The starting design is an 83-residue helical minibinder that lays its first two helices against a mostly helical face of a HEPN domain-containing protein from Chitinophaga silvatica.

Target sequence: MSCLKIKSEINFNAARHLQMKYYYPSVVHCAYYSCIQLMRHVLIFNIGLSDRQMEEDRKEYYPSLGVHQYLIERLTLELQNGDCDWKKFHNEIEELRKLRTRSDYQDKVISENNSQRSIILCYSIINCLKTFFIQDSVKSI

Starting binder sequence: DSRPVRVFRTFLNFLKEEAAKAKTPQELEALIEALKQDIGMYKEEAKNSKDPEEKKELNELIAEAKQALAEVERQLAELLANQ

A model of the two together, with the target as the first chain:
């Protein structure tokens, strides 16, 4: 199991515990980075792109996108090719990214409901990625 | 409902909805892990609660989640047996 996949699991568990502590902006942050870390894991280990290849691919074909947006669009393309509900994935991760922008950078309150929504989005996104890309027989890890 | 119970109930209901839709071993395994984590969190909250009514509600949540877990485990076993 990669360190990225382990860190993703840690961040999801942290989000669940922070929710009980009323630390709502931190819940959103952890939920978002749980998704980012697993998305990077999928691209590197299941799709087989190096960090350098992803940077070159982004600069050449996605020059208007930041690193996180590149991950989202690149994985959405893979889901489009794979006969799955790519629209749901894209909508959910974009909603979570907007919540993270609000929680990390904007002078706005993060409610309990916003925070709970981020946990639900995170679970759904993680489950989609595991089901579609990580279903290989890596049973021992 | 106390706040811990309400927060836990919301996510448990979401997991039950996901269980009704689940079609693959991977989805069922994810549900098993999430339900086990939830039960652990409910038990810890119940242990630390100073409100007898809240403890009672948390114990009811534990029982409900254990029932959901057992059902998902049966579904996984049945699915694997039919492969």
């Amino acid at each position: 199991m990669s360190c990225l996949k382990i860190k993703s699991e840690i961040n999801f568990n942290a989000a669940r515990h922070l929710q009980m502590k009323y630390y709502y902006p931190s819940v959103v942050h952890c939920a978002y980075y749980s998704c980012i870390q697993l998305m990077r894991h999928v691209l590197i280990f299941n799709i087989g792109l190096s960090d350098r290849q992803m940077e070159e691919d982004r600069k050449e074909y996605y020059p208007s996108l930041g690193v996180h947006q590149y991950l989202i669009e690149r994985l959405t393309l893979e889901l489009q090719n794979g006969d799955c509900d790519w629209k749901k994935f894209h909508n959910e991760i974009e909603e979570l990214r907007k919540l993270r922008t609000r929680s990390d950078y904007q002078d706005k309150v993060i409610s309990e409901n916003n925070s709970q929504r981020s946990i639900i989005l995170c679970y759904s996104i993680i489950n989609c990625l595991k089901t579609f890309f990580i279903q290989d027989s890596v049973k021992s890890i | 409902d106390s706040r811990p119970v309400r927060v836990f109930r919301t996510f448990l209901n979401f997991l039950k909805e996901e269980a009704a839709k689940a079609k693959t071993p991977q989805e069922l395994e994810a549900l098993i892990e999430a339900l086990k984590q939830d039960i652990g969190m409910y038990k810890e909250e119940a242990k630390n609660s100073k409100d007898p009514e809240e403890k009672k509600e948390l114990n009811e949540l534990i029982a409900e989640a254990k029932q959901a877990l057992a059902e998902v485990e049966r579904q996984l076993a049945e699915l694997l047996a039919n492969q």

On the binder's first helix, Arg3 hydrogen-bonds to the target's Gln19 backbone and Tyr24, and forms a salt bridge with its Glu112. Binder residues Pro4, Val7 and Phe8 gather around target Met20, while Phe11, Phe14 and Leu15 cover a patch around target Ile120 and Tyr123. From the second helix, Asp38 and Met41 meet target Arg16.

All structures and binding effects here are model predictions, and experiments might show otherwise. Each mutant is built on, and compared with, the incumbent, the best design so far. Replacements are always in the binder.

The first mutant combines Phe8Tyr with Glu18Phe and is far less likely to bind, by the model. Phe8 packs on target Met20 in the incumbent, and Glu18 only grazes target Tyr123. A hydroxyl could be awkward at a greasy contact, or a new ring could crowd the interface, but the mutant cannot be placed reliably enough to tell.

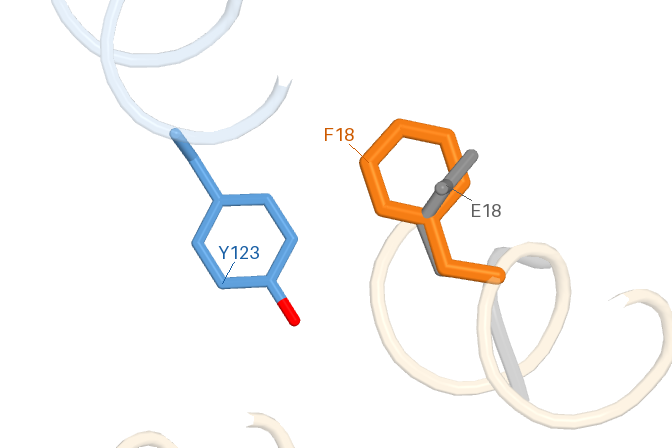
Glu18Phe by target Tyr123, overlaid on the incumbent's pose, with the old side chain gray, the new one orange and the target's residues blue. Only one of the repeated predictions is pictured each time, with dashes for its possible hydrogen bonds; the text counts only contacts that most of the models share.

Phe14Leu with Met41Leu is predicted to bind much more weakly. Phe14 lies against target Ile120 and Tyr123, and Met41 against target Arg16 and His17. Leucine keeps both sites hydrophobic but offers neither a flat ring nor methionine's flexible reach. Shape may therefore matter, though the mutant's pose is too uncertain to blame either site.

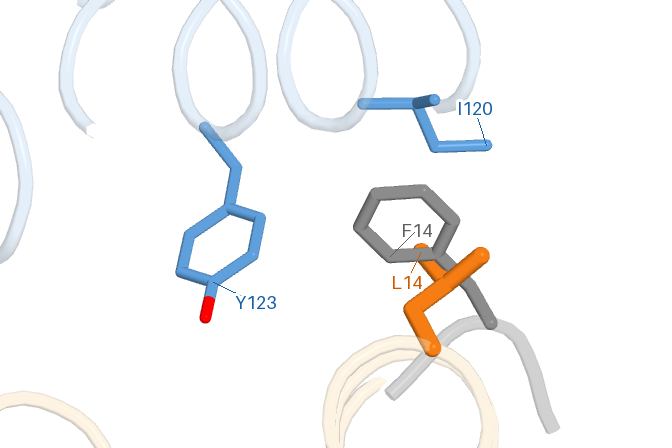
Phe14Leu beside target Ile120 and Tyr123.

With Pro4Val and Gln37Arg, the model predicts tighter binding. Valine packs on target Met20 just as proline does. On the second helix, Arg37 trades glutamine's hydrogen bond to target Asn13 for packing and a salt bridge with target Glu9. The charge pair may help, but neither replacement is tested alone. Both are carried forward in the new incumbent.

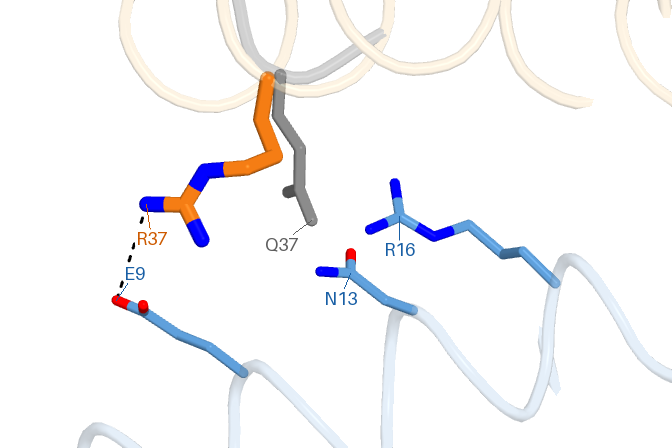
Gln37Arg near target Glu9, Asn13 and Arg16, with the old binder overlaid on the new pose.

Val7Ala with Thr10Ser is predicted to bind more weakly. Ser10 still meets target Gln116, but Ala7 only brushes target Gln19, where valine packs. Binder Arg3 also loses its hydrogen bonds to target Tyr24 and the backbone of Gln19 and Met20. The smaller side chains may leave this end of the first helix less well seated.

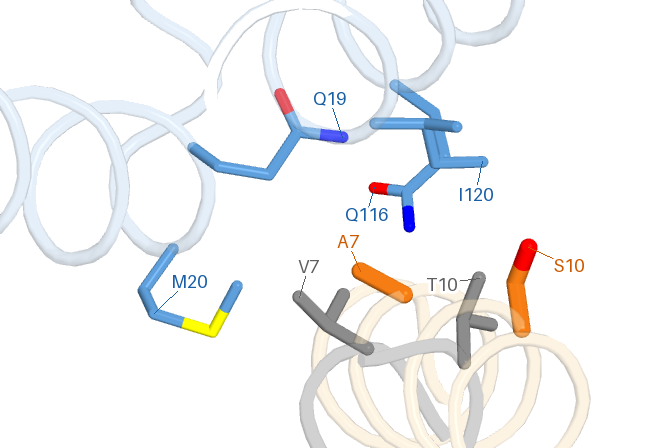
Val7Ala and Thr10Ser among target Gln19, Met20, Gln116 and Ile120.

Phe11Trp leaves predicted binding about the same. The larger ring keeps phenylalanine's contacts with target Arg16, Ile119 and Tyr123 and adds Ile120, while binder Arg3 loses its hydrogen bond to the target's Gln19 backbone. The site seems to have room for either aromatic, and the incumbent keeps Phe11.

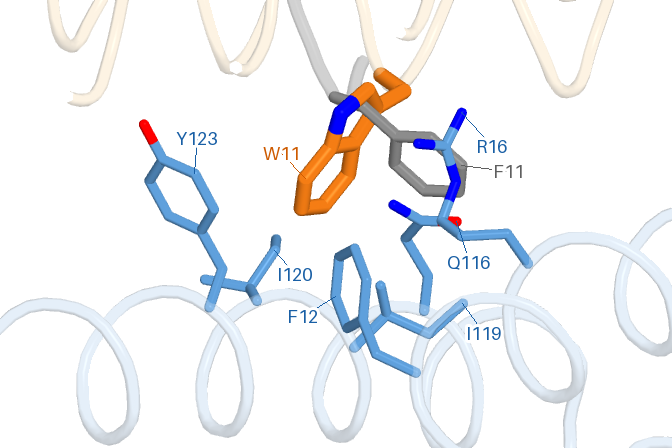
Phe11Trp among target Arg16, Ile119, Ile120 and Tyr123.

A mutant carrying Arg3Phe, Glu27Trp and Ala30Tyr is much less likely to bind, by the model. Phenylalanine cannot make arginine's side-chain hydrogen bonds or its salt bridge with target Glu112. The other two replacements put bulky rings where the second helix passes lightly over target Thr131. Lost polar contacts and crowding are both plausible, and no dependable pose emerges to separate them.

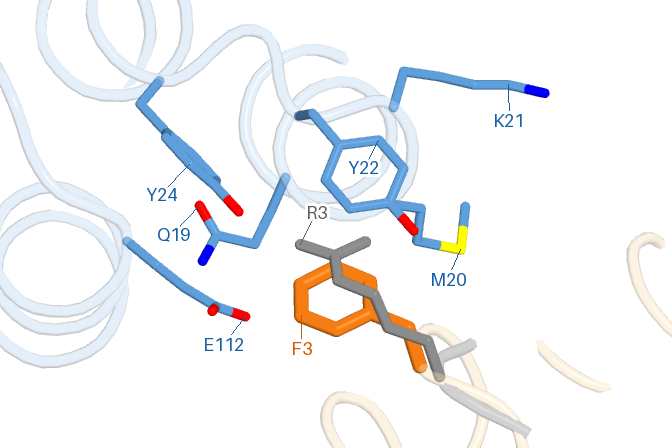
Arg3Phe overlaid on the incumbent's pose, near target Gln19, Met20, Tyr22, Tyr24 and Glu112.

Asp38Asn alone makes predicted binding far weaker. Asp38 forms a salt bridge with target Arg16 and both hydrogen-bonds to and packs on target Tyr123. Asparagine retains only a hydrogen bond to Arg16. Because the two side chains are nearly the same size, the result suggests that this site needs the negatively charged carboxylate.

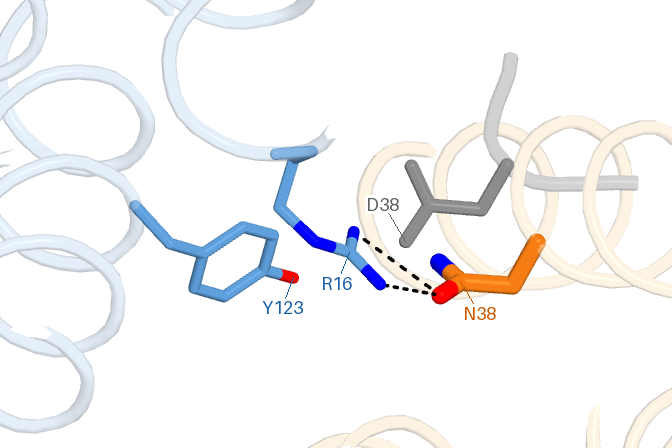
Asp38Asn beside target Arg16 and Tyr123.

The Glu29Ala mutant is predicted to bind more tightly. Old and new side chains alike make only glancing contact with target Val138, and binder Met41 loses its packing on target His17, so the contacts do not explain the gain. Alanine's preference for helices is one possible reason. Ala29 joins the incumbent.

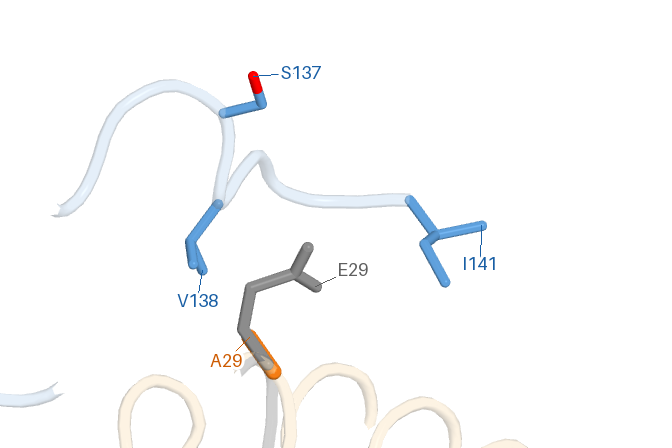
Glu29Ala near target Ser137, Val138 and Ile141.

Together, Arg3Glu, Leu31Ala and Glu33Pro make binding far less likely, by the model. Glu3 reverses the charge facing target Glu112, and Ala31 shortens a side chain that just reaches target Asn127. Pro33 removes the partner of a salt bridge with target Lys130 and could kink the second helix. With no trustworthy pose, the causes remain tangled.

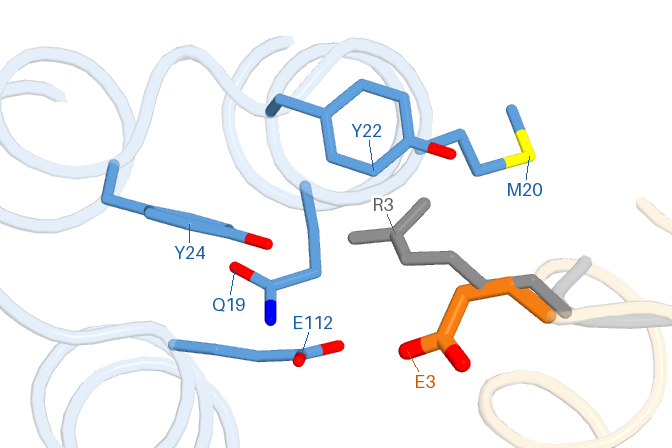
Arg3Glu overlaid on the incumbent's pose, near target Gln19, Tyr22, Tyr24 and Glu112.

For Gln26Glu, the prediction is weaker binding. Gln26 packs on target Thr131 and Gln135. Glutamate keeps Thr131 but exchanges Gln135 for target Lys139, without forming a salt bridge, and binder Glu45 loses contact with target Met20. A neutral amide may suit this spot better than a charge that finds no firm partner.

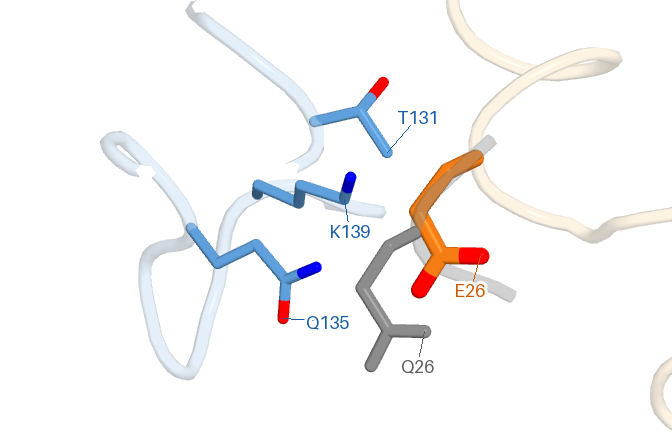
Gln26Glu near target Thr131, Gln135 and Lys139.

Arg3Lys is predicted to bind far more weakly. Lysine still packs on target Tyr22, but it loses arginine's hydrogen bonds, its packing on target Met20 and its salt bridge with target Glu112. Binder Glu18 also parts from target Lys88. Positive charge alone is apparently insufficient, perhaps because lysine lacks a flat end group that can both pack and donate hydrogen bonds.

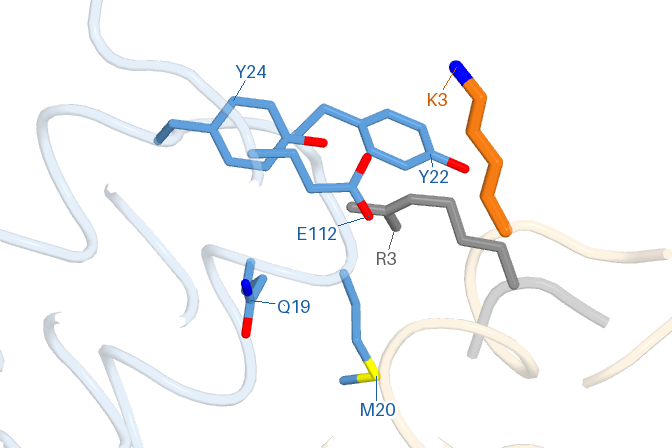
Arg3Lys among target Gln19, Met20, Tyr22, Tyr24 and Glu112.

Pairing Gln26Phe with Glu33Tyr gives a mutant much less likely to bind, by the model. Phe26 keeps glutamine's packing partners and adds target Val138. Tyr33, however, gives up the packing and salt bridge with target Lys130 and merely skims target Ser137. That lost pairing is a reasonable suspect, although the ring at position 26 could also contribute.

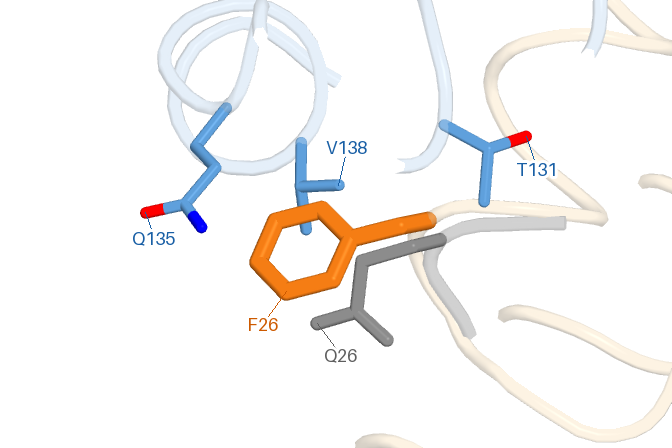
Gln26Phe beside target Thr131, Gln135 and Val138.

Arg37Phe leads to much weaker predicted binding. In the current incumbent, Arg37 packs on target Phe12 and sits near the like charges of target Arg16 and Lys130, with the earlier Glu9 salt bridge no longer seen. Phenylalanine removes that apparent repulsion and packs on target Asn13, Arg16 and His17 instead. Other contacts rearrange, with binder Phe14 leaving target Ser124 and binder Gln26 leaving target Thr131. The ring may gain its local contacts at the expense of the wider fit.

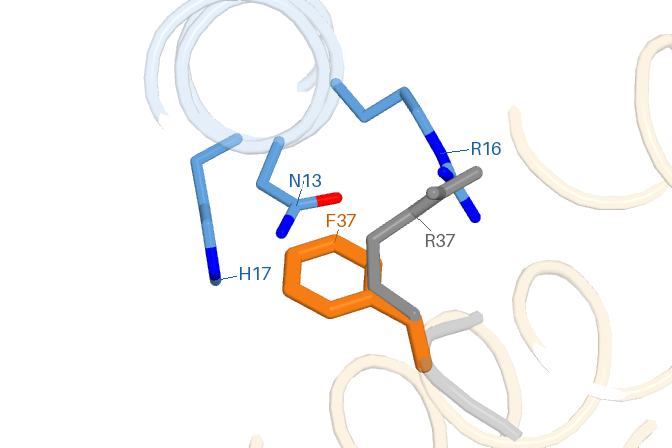
Arg37Phe near target Asn13, Arg16 and His17, with the old binder overlaid on the new pose.

The mutant with Arg3His, Ala30Val and Leu31Val is predicted to bind far more tightly. His3 keeps the hydrogen bond to the target's Gln19 backbone and the packing on its Met20 and Tyr22, while giving up arginine's other polar contacts, including the Glu112 salt bridge. Val30 packs on target Asn127, Lys130 and Thr131, which alanine hardly reaches, and Val31 has no lasting target contact. Binder Glu18 also gains a hydrogen bond to target Asn127.

Histidine's flat, polar ring may preserve what lysine loses, and Val30 may fill a small gap, but their contributions cannot be separated. All three replacements pass into the incumbent.

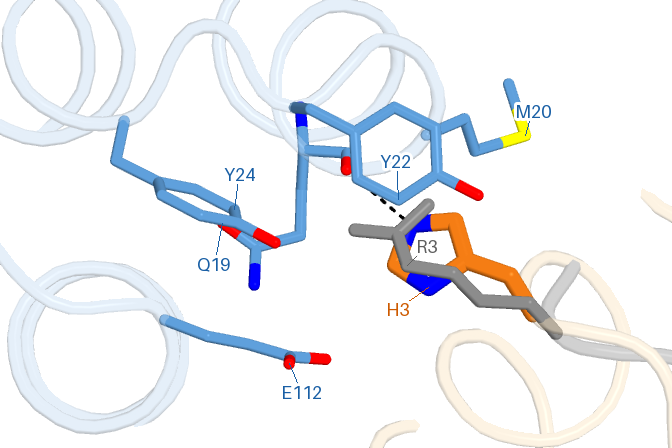
Arg3His among target Gln19, Met20, Tyr22, Tyr24 and Glu112.

Combining His3Tyr, Val30Ala and Asp38Glu makes binding much less likely, by the model. The binder shifts on the target, and neither Tyr3 nor Ala30 holds a steady contact. Glu38 keeps the salt bridge with target Arg16 but, like asparagine before it, loses target Tyr123. This fits a need for aspartate's length as well as its charge, though any of the replacements could drive the shift.

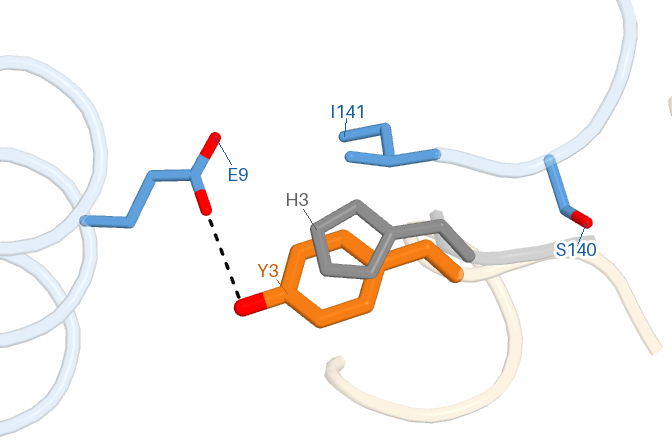
His3Tyr with target Glu9, Ser140 and Ile141, the old binder overlaid on the new pose.

Gln26Tyr with Arg37Glu is predicted to bind far more weakly. In this incumbent, Gln26 hydrogen-bonds to the backbone of target Lys130. Tyrosine loses that bond while packing on target Thr131 and Val138. Glu37 might seem well matched to the nearby positive charges, yet it finds no stable partner and gives up arginine's packing on target Phe12. Either loss could matter.

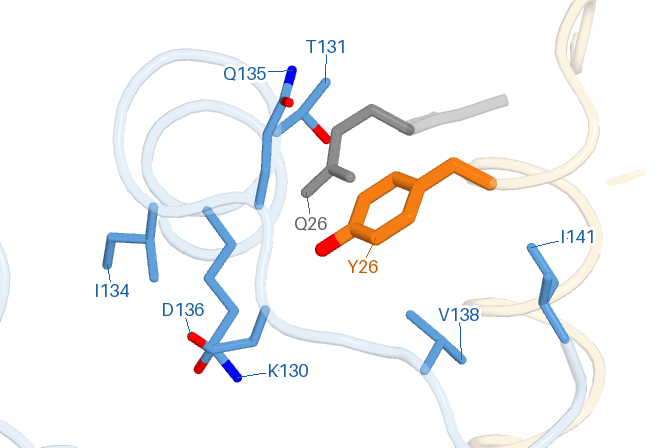
Gln26Tyr near target Lys130, Thr131, Gln135 and Val138.

With Pro25Trp, Glu45Trp and Leu80Ile, predicted binding is much weaker. Trp25 packs on target Val138, which proline only grazes, and Trp45 meets target Met20 as glutamate does. Position 80, on the third helix, has no steady target contact with either side chain. Binder Phe14 loses target Ser124 and binder Glu18 loses target Asn127, so the added bulk may unsettle the fit, although the local contacts show no clear cause.

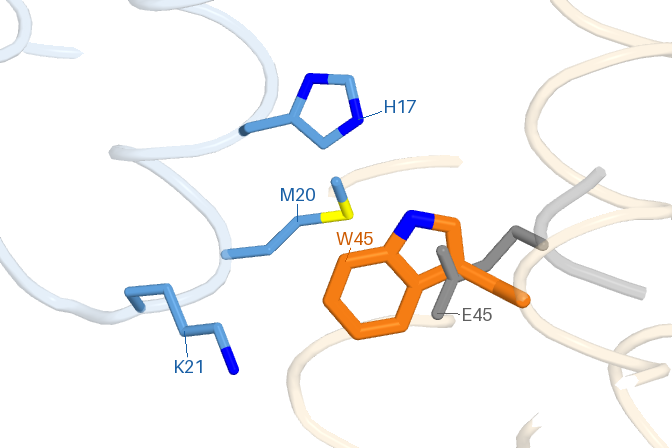
Glu45Trp beside target His17, Met20 and Lys21.

The best design overall is the incumbent carrying Arg3His, Pro4Val, Glu29Ala, Ala30Val, Leu31Val and Gln37Arg. It is predicted to bind far more tightly than the starting design, and its interface is modelled with confidence.

Final binder sequence: DSHVVRVFRTFLNFLKEEAAKAKTPQELAVVIEALKRDIGMYKEEAKNSKDPEEKKELNELIAEAKQALAEVERQLAELLANQ

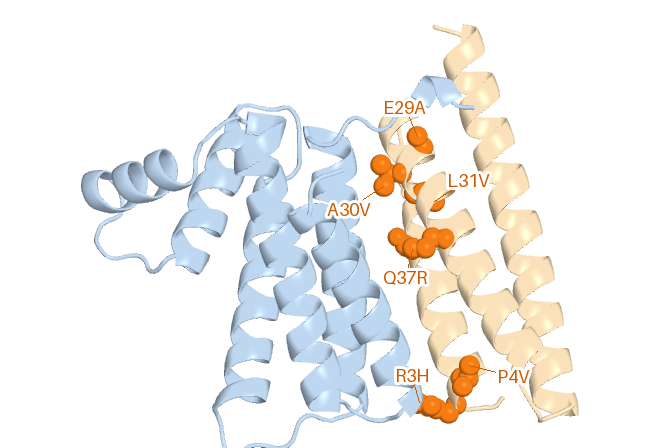
The final complex, with the target pale blue, the binder pale orange and the side chains that differ from the start as orange spheres.

Against this target, the predictions favor a first helix that covers the target's Met20 and its Ile119, Ile120 and Tyr123 patch with hydrophobic side chains. The best design uses valines at binder positions 4 and 7, phenylalanines at 8, 11 and 14, and leucine at 15, with tryptophan tolerated at 11. Position 3 does best with a flat hydrogen-bond donor, histidine or arginine, that reaches the target's Gln19 backbone and packs on its Met20 and Tyr22.

On the second helix, the clearest preferences come from single replacements: Asp38 linking target Arg16 and Tyr123, arginine over phenylalanine at 37, neutral glutamine over glutamate at 26, and alanine over glutamate at 29. Val30 against target Asn127, Lys130 and Thr131, Glu33 paired with target Lys130, and Met41 against target Arg16 and His17 complete the favored arrangement, though their support comes only from combined replacements.

The predictions argue against lysine at binder position 3, removing the charge at 38, and trimming 7 and 10 together. They also give reason to be wary of proline within the second helix and of new aromatic rings along it, since every such mutant is predicted to bind much more weakly, even where the ring adds contacts.